The target is a Roadblock/LAMTOR2 domain-containing protein from Actinomycetes.

Target sequence: MASDDDSELIAVMRALREQVVGVTDVAVATRDGLLIAADSGEEVDLDRLAALAAATLGLASGGGAAVDRGVPGQVTLEYSSGYLAVRPVGSTALMVVLGDRGMDLAGFRAHAQAAVEGLGTLLAAEKVHAHTDI

Starting nanobody, numbered sequentially along the chain: QVQLVESGGGLVQAGGSLRLSCAASGSVFRIRAMGWYRQAPGKERELVAAIYSLNGNTYYADSVKGRFTISRDNAKNTVYLQMNSLKPEDTAVYYCAAKLYNSKYNYWGQGTQVTVSS

Here is the predicted structure of the unmutated complex.
Amino acid sequence: MASDDDSELIAVMRALREQVVGVTDVAVATRDGLLIAADSGEEVDLDRLAALAAATLGLASGGGAAVDRGVPGQVTLEYSSGYLAVRPVGSTALMVVLGDRGMDLAGFRAHAQAAVEGLGTLLAAEKVHAHTDI
Amino acid sequence: QVQLVESGGGLVQAGGSLRLSCAASGSVFRIRAMGWYRQAPGKERELVAAIYSLNGNTYYADSVKGRFTISRDNAKNTVYLQMNSLKPEDTAVYYCAAKLYNSKYNYWGQGTQVTVSS
């Protein structure tokens, strides 16, 4: 059964995608790579994206510890046709973003923290509300 | 795929206690939430209690708050419903349910009968 709590997550992600030029897809997942929700196109393999994002953030976390630079704030992978960016969402989740070649990286940095905080708040409050379904 | 097996139902006098168990097997790491529904004869199935994997938050129907407690043993992939101060109106078939990440559908157990006598 679908849950209404996912619609609020999707609204936060849609707002980010609309605010930042070149962002094409936004998803939130667990640190173990399990998809929670997304605002994305049909062609995106979201389960694979969630798994790759979790692995990427895990590598970055190990890297920061190894070089004594703390925890990752953001990982950005630049590809020939675009970008993949990952940010932690609290201690249990992550946000992953796909962008095309024109993605406004500075605009993303400016707006991403508000999105992460919004997602974190919603995930911390996750529970059944008015519809009494899991 | 996930399979759910309930146990612990039975007959109990009003004011008594029972503990229901729901053991999950299969792709258990994909479970986003688990919970208990109940259905009494002639009534619609209702959500009684739920627990969420990500944050450990719980939900309780108003009719059971303060009397029922849901908990999870992650090592056993088992969810428990401790039912105290039972009332005849708690009489129902209790069903375990699980919702997985990236899924619209619940998985259901077979149900276990709880009967509370006066």

All structures and binding effects here are computer predictions, not measurements.

Q: What does mutating the binder's N to D at position 106, in CDR3, do?

A: Predicted binding is about unchanged. Neither side chain keeps steady contact with the target, so the new charge has no evident partner. The parent sequence stays.

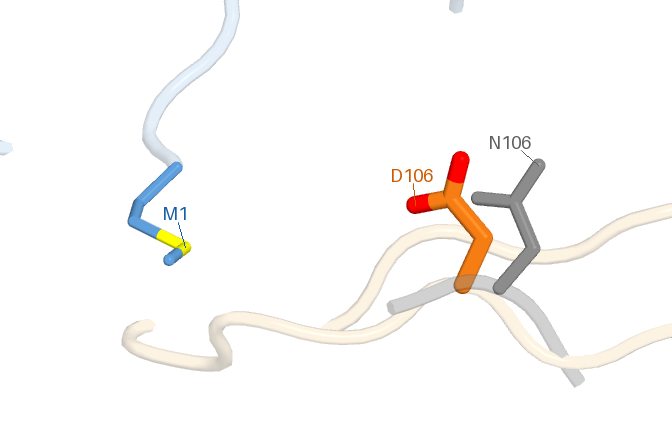
N to D at position 106 near target M1, with the old side chain gray, the new one orange and target residues blue. In every panel, a dashed line is a polar contact in that particular model; the discussion ignores those that don't recur across predictions.

Q: How does N to S at position 57, in CDR2, fare?

A: It ranks far worse and is dropped. N57 hydrogen-bonds to the backbone of target A124 and E126. With serine, the binder cannot be placed reliably; the shorter side chain probably cannot bridge those sites.

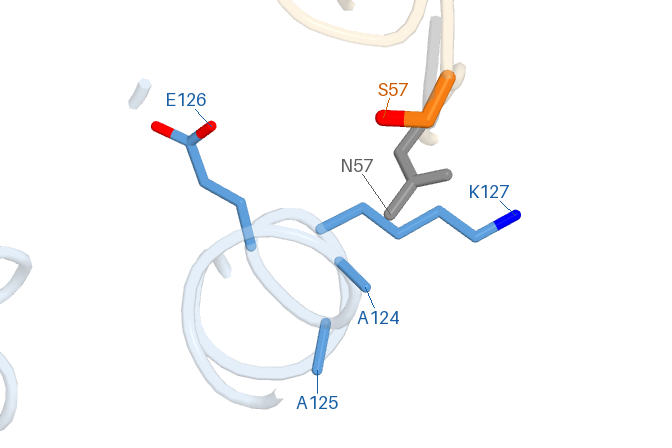
N to S at position 57, with target A124 through K127.

Q: What about Y to V at position 52, also in CDR2?

A: The modelled interaction gets stronger, and this becomes the parent sequence. Tyrosine lies against target E126, K127 and V128, hydrogen-bonding to the V128 backbone. Valine keeps only the packing on E126 and K127, but binder A50 replaces L47 against V128, and binder N55 gains a backbone bond to target A124. Binder Y101 loses target L35. Less bulk may let CDR2 settle closer.

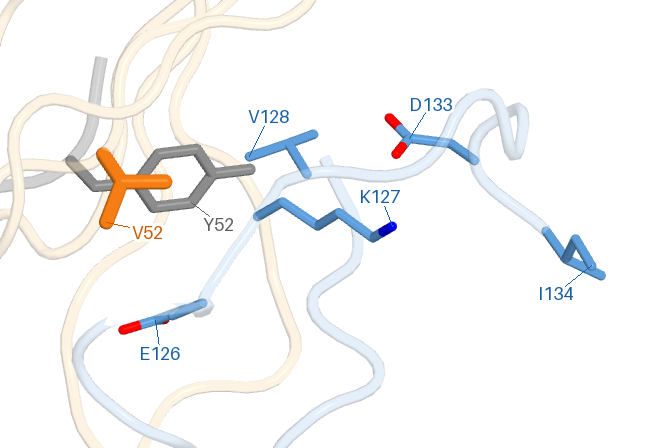
Y to V at position 52, with target E126, K127 and V128.

Q: What happens with A to P at position 97, at the base of CDR3?

A: The mutation is predicted to be harmless but is not kept. Alanine has no lasting contact, whereas proline touches target I134. Binder Y37 and Y59 also pick up target T132 and H129, yet these additions near the chain's end bring no net gain.

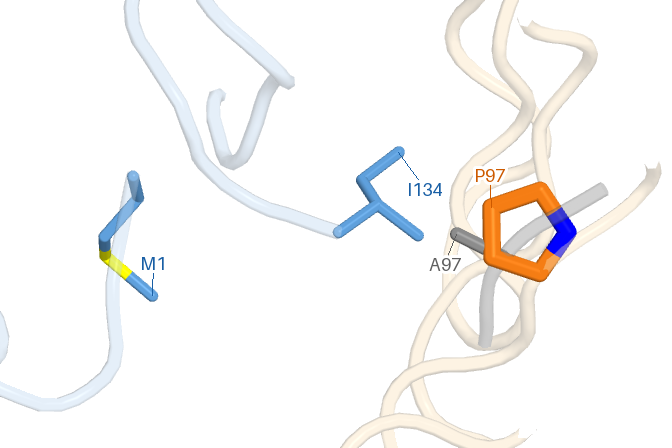
A to P at position 97, with target M1 and I134.

Q: How does L to R at position 54, in CDR2, compare?

A: Predicted binding is weaker, so leucine stays. It nestles against target T92 and L123, and arginine trades that for a salt bridge to target E126. An exposed charge pair apparently does not repay the lost nonpolar packing.

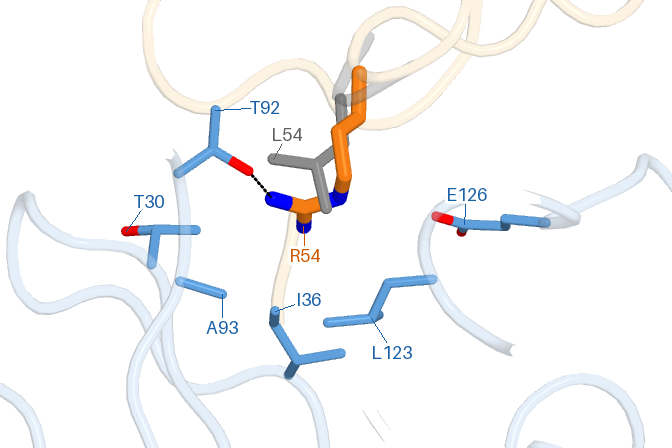
L to R at position 54, with target T92, L123 and E126.

Q: And Y to R at position 59, in CDR2?

A: This ranks worse and is set aside. Tyrosine rests on target V128 and A130. Arginine keeps A130 but swaps the V128 packing for a backbone hydrogen bond. A long, charged side chain may suit this small nonpolar patch poorly.

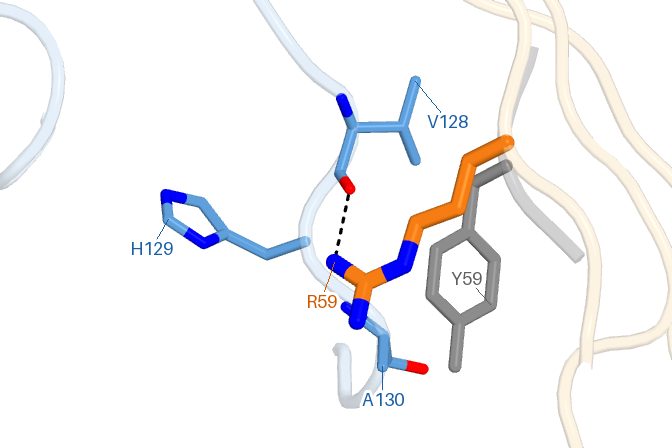
Y to R at position 59, with target V128, H129 and A130.

Q: What does N to D at position 106 do in the current parent sequence?

A: Now it is predicted to be helpful, and it is carried forward. Asparagine only grazes target D133, while aspartate sits against target I134, and binder N102 gains a bond to the backbone of target L35. The chemical reason is unclear, but only V52 distinguishes this round from the first, so the effect seems to depend on context.

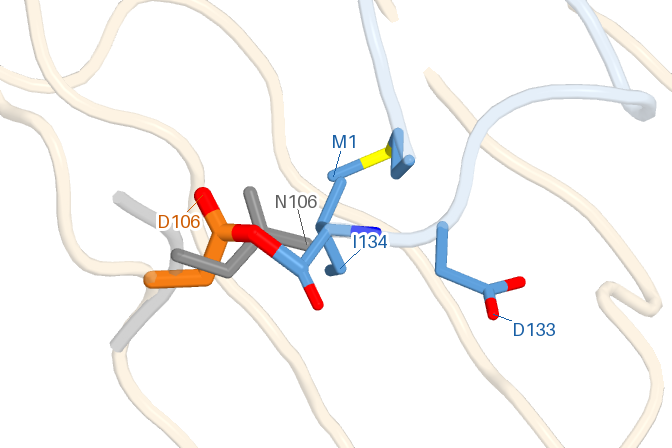
N to D at position 106, with target M1, D133 and I134.

Q: Where does L to T at position 54 lead?

A: It ranks far worse, and the parent sequence stands. Leucine's contacts with target T92 and L123 give way to an uncertain complex. Threonine is shorter and more polar; taken with arginine, it suggests that this site needs a sizeable hydrophobic group.

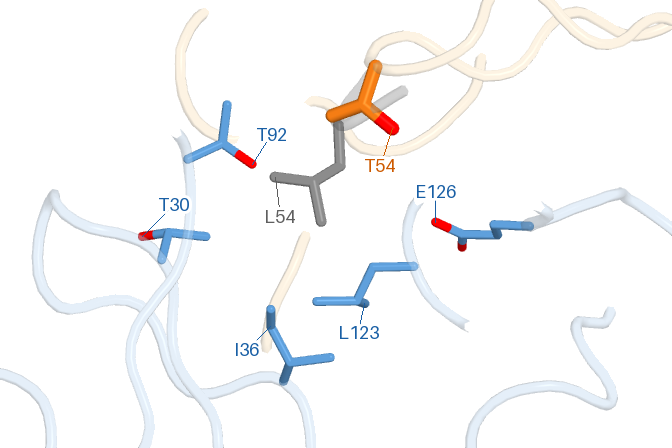
L to T at position 54, with target T92, L123 and E126.

Q: What comes of K to R at position 99, in CDR3?

A: Predicted binding holds about level, and lysine remains. It brushes target M1 and I134, while arginine hydrogen-bonds to the M1 backbone. Chain ends are often mobile, which may make that bond worth little.

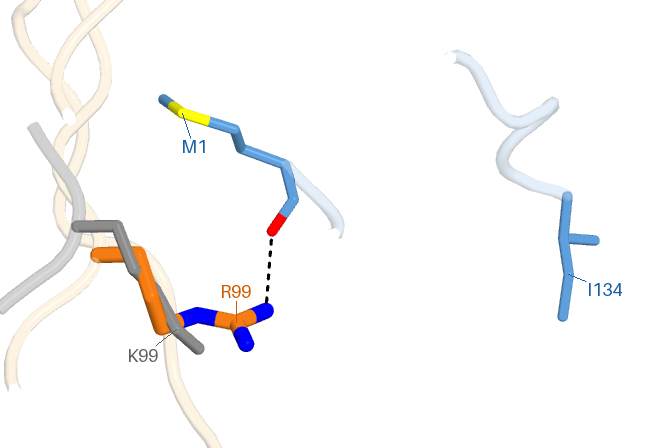
K to R at position 99, with target M1 and I134.

Q: How about Y to Q at position 101, in CDR3?

A: The mutation is predicted to be very harmful and is discarded. Tyrosine covers target T30, L34 and I36, whereas glutamine yields no trustworthy binding arrangement. A flexible amide is probably a poor substitute for a broad ring on this largely hydrophobic surface.

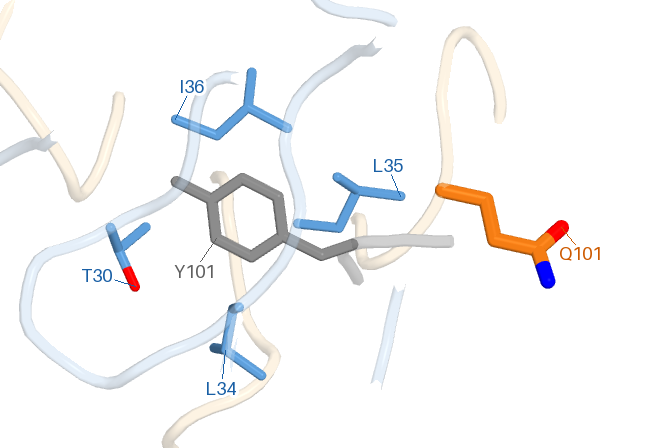
Y to Q at position 101, overlaid on the parent sequence's pose, with target T30, L34, L35 and I36.

Q: What is the effect of Y to F at position 59?

A: It ranks about the same, leaving the parent sequence in place. Tyrosine here contacts target A130, and phenylalanine contacts both V128 and A130. The tyrosine hydroxyl seems dispensable.

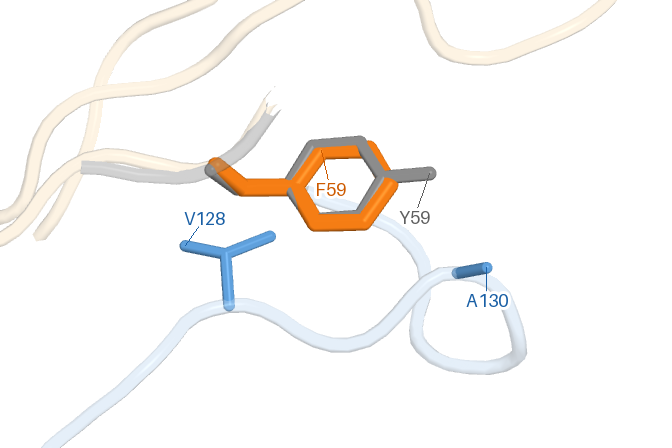
Y to F at position 59, with target V128 and A130.

Q: What follows from R to K at position 32, in CDR1?

A: Predicted binding is much weaker, so arginine stays. Both form salt bridges with target D6 and E126, and lysine even adds hydrogen bonds to target S3 and D4. Elsewhere, binder R30 pairs with target D47, but binder L54 loses target T92 and binder Y101 loses target T30. Arginine's broad, flat tip may hold the geometry those hydrophobic contacts need.

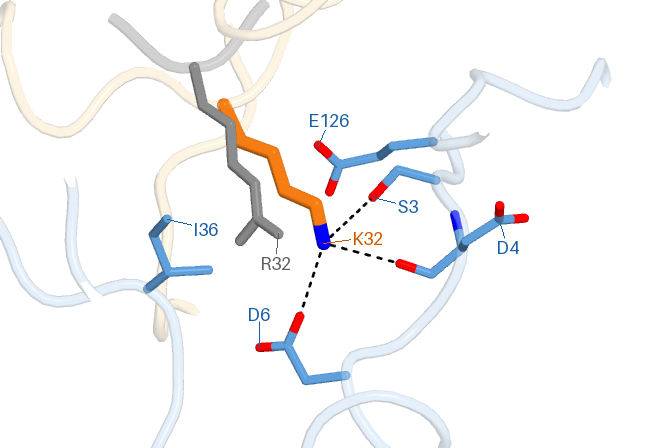
R to K at position 32, with target S3, D4, D6 and E126.

Q: How does V to A at position 52 turn out?

A: The modelled interaction gets far weaker, and valine is retained. Valine presses on target E126 and K127, but alanine hardly reaches E126. The binder shifts: its A33 and Y37 meet target V128 and A130, while its N55 loses the E126 backbone bond, among other losses. Alanine seems too small for a space that tyrosine may overfill.

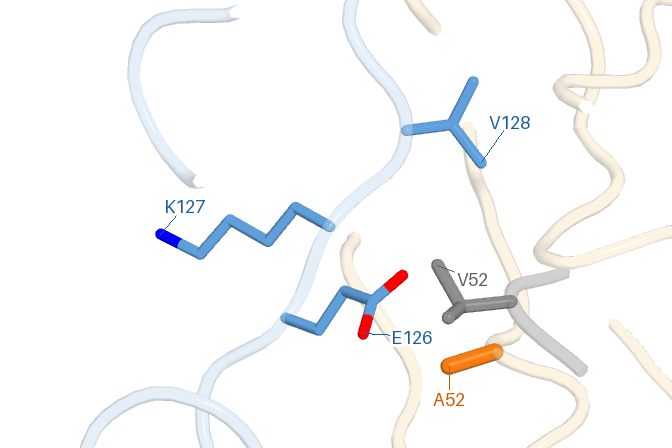
V to A at position 52, with target E126, K127 and V128.

Q: What about N to Q at position 57?

A: It ranks far worse and goes no further. Asparagine's backbone bonds to target A124 and E126 are replaced by no dependable pose. Glutamine offers the same amide one carbon farther out, so, given the serine result, precise reach appears to matter.

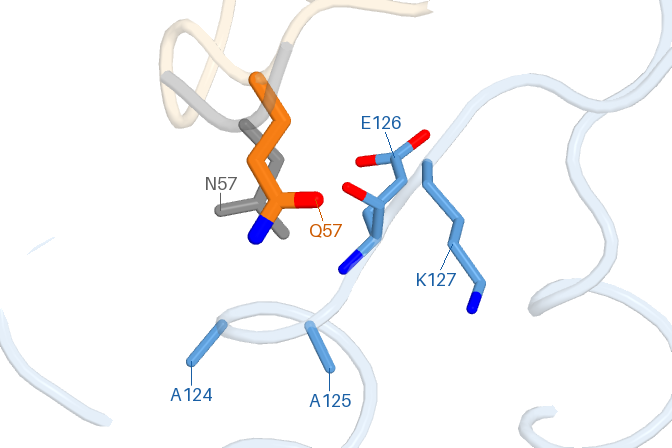
N to Q at position 57, with target A124 through K127.

Q: What does Y to T at position 59 do?

A: Predicted binding is much stronger, and the mutation is kept. Tyrosine touches target A130; threonine instead packs against target V128 and hydrogen-bonds to its backbone. Binder L47 moves onto V128 and A130, and binder K99 bonds to target S3, although contacts with target M1, L34 and L35 are lost. Arginine also made the V128 bond, and phenylalanine the packing, so the benefit probably comes from doing both compactly, leaving room for L47.

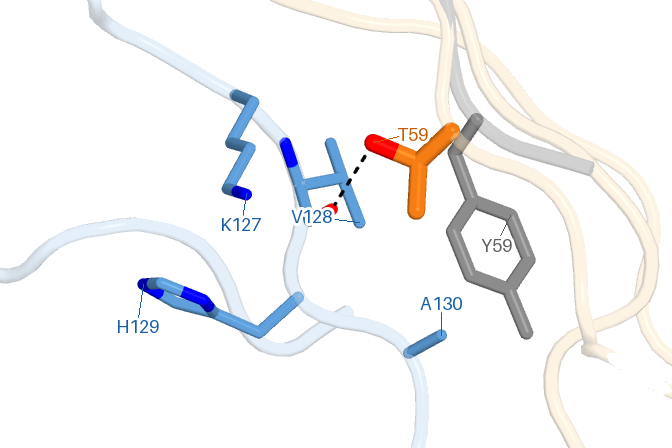
Y to T at position 59, with target K127 through A130.

The best design, which ranks far better than the start, carries Y to V at position 52, Y to T at position 59 and N to D at position 106: QVQLVESGGGLVQAGGSLRLSCAASGSVFRIRAMGWYRQAPGKERELVAAIVSLNGNTTYADSVKGRFTISRDNAKNTVYLQMNSLKPEDTAVYYCAAKLYNSKYDYWGQGTQVTVSS

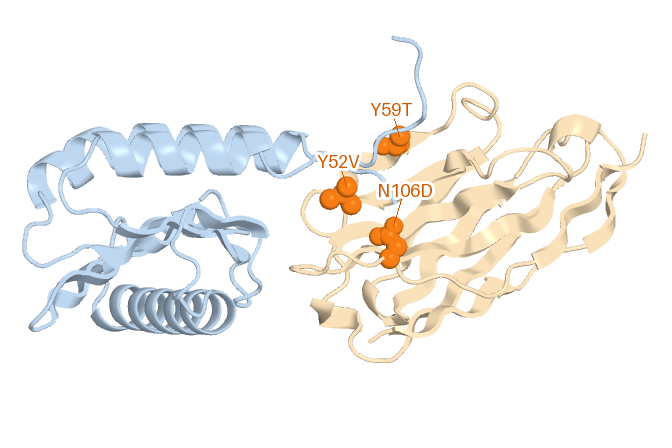
The final complex, with the target pale blue, the binder pale orange and the mutated side chains as orange spheres.

Q: What does this target want from a binder?

A: The predictions favor a CDR2 fitted closely to target L123 through V128. That means a medium hydrophobic side chain such as valine at 52, leucine at 54, asparagines at 55 and 57 to bond with the backbone, and compact threonine at 59. They also favor arginine at 32 between target D6 and E126, and tyrosine at 101 over target T30, L34 and I36. Aspartate at 106, which ends up against target M1, is favored alongside V52, while the mutations tried at 97 and 99 matter little.

The changes to avoid, by these predictions, are polar replacements at 54 or 101, a shorter or longer side chain at 57, alanine at 52, lysine at 32 and arginine at 59. Added hydrogen bonds or salt bridges do not appear to compensate for disturbed hydrophobic packing.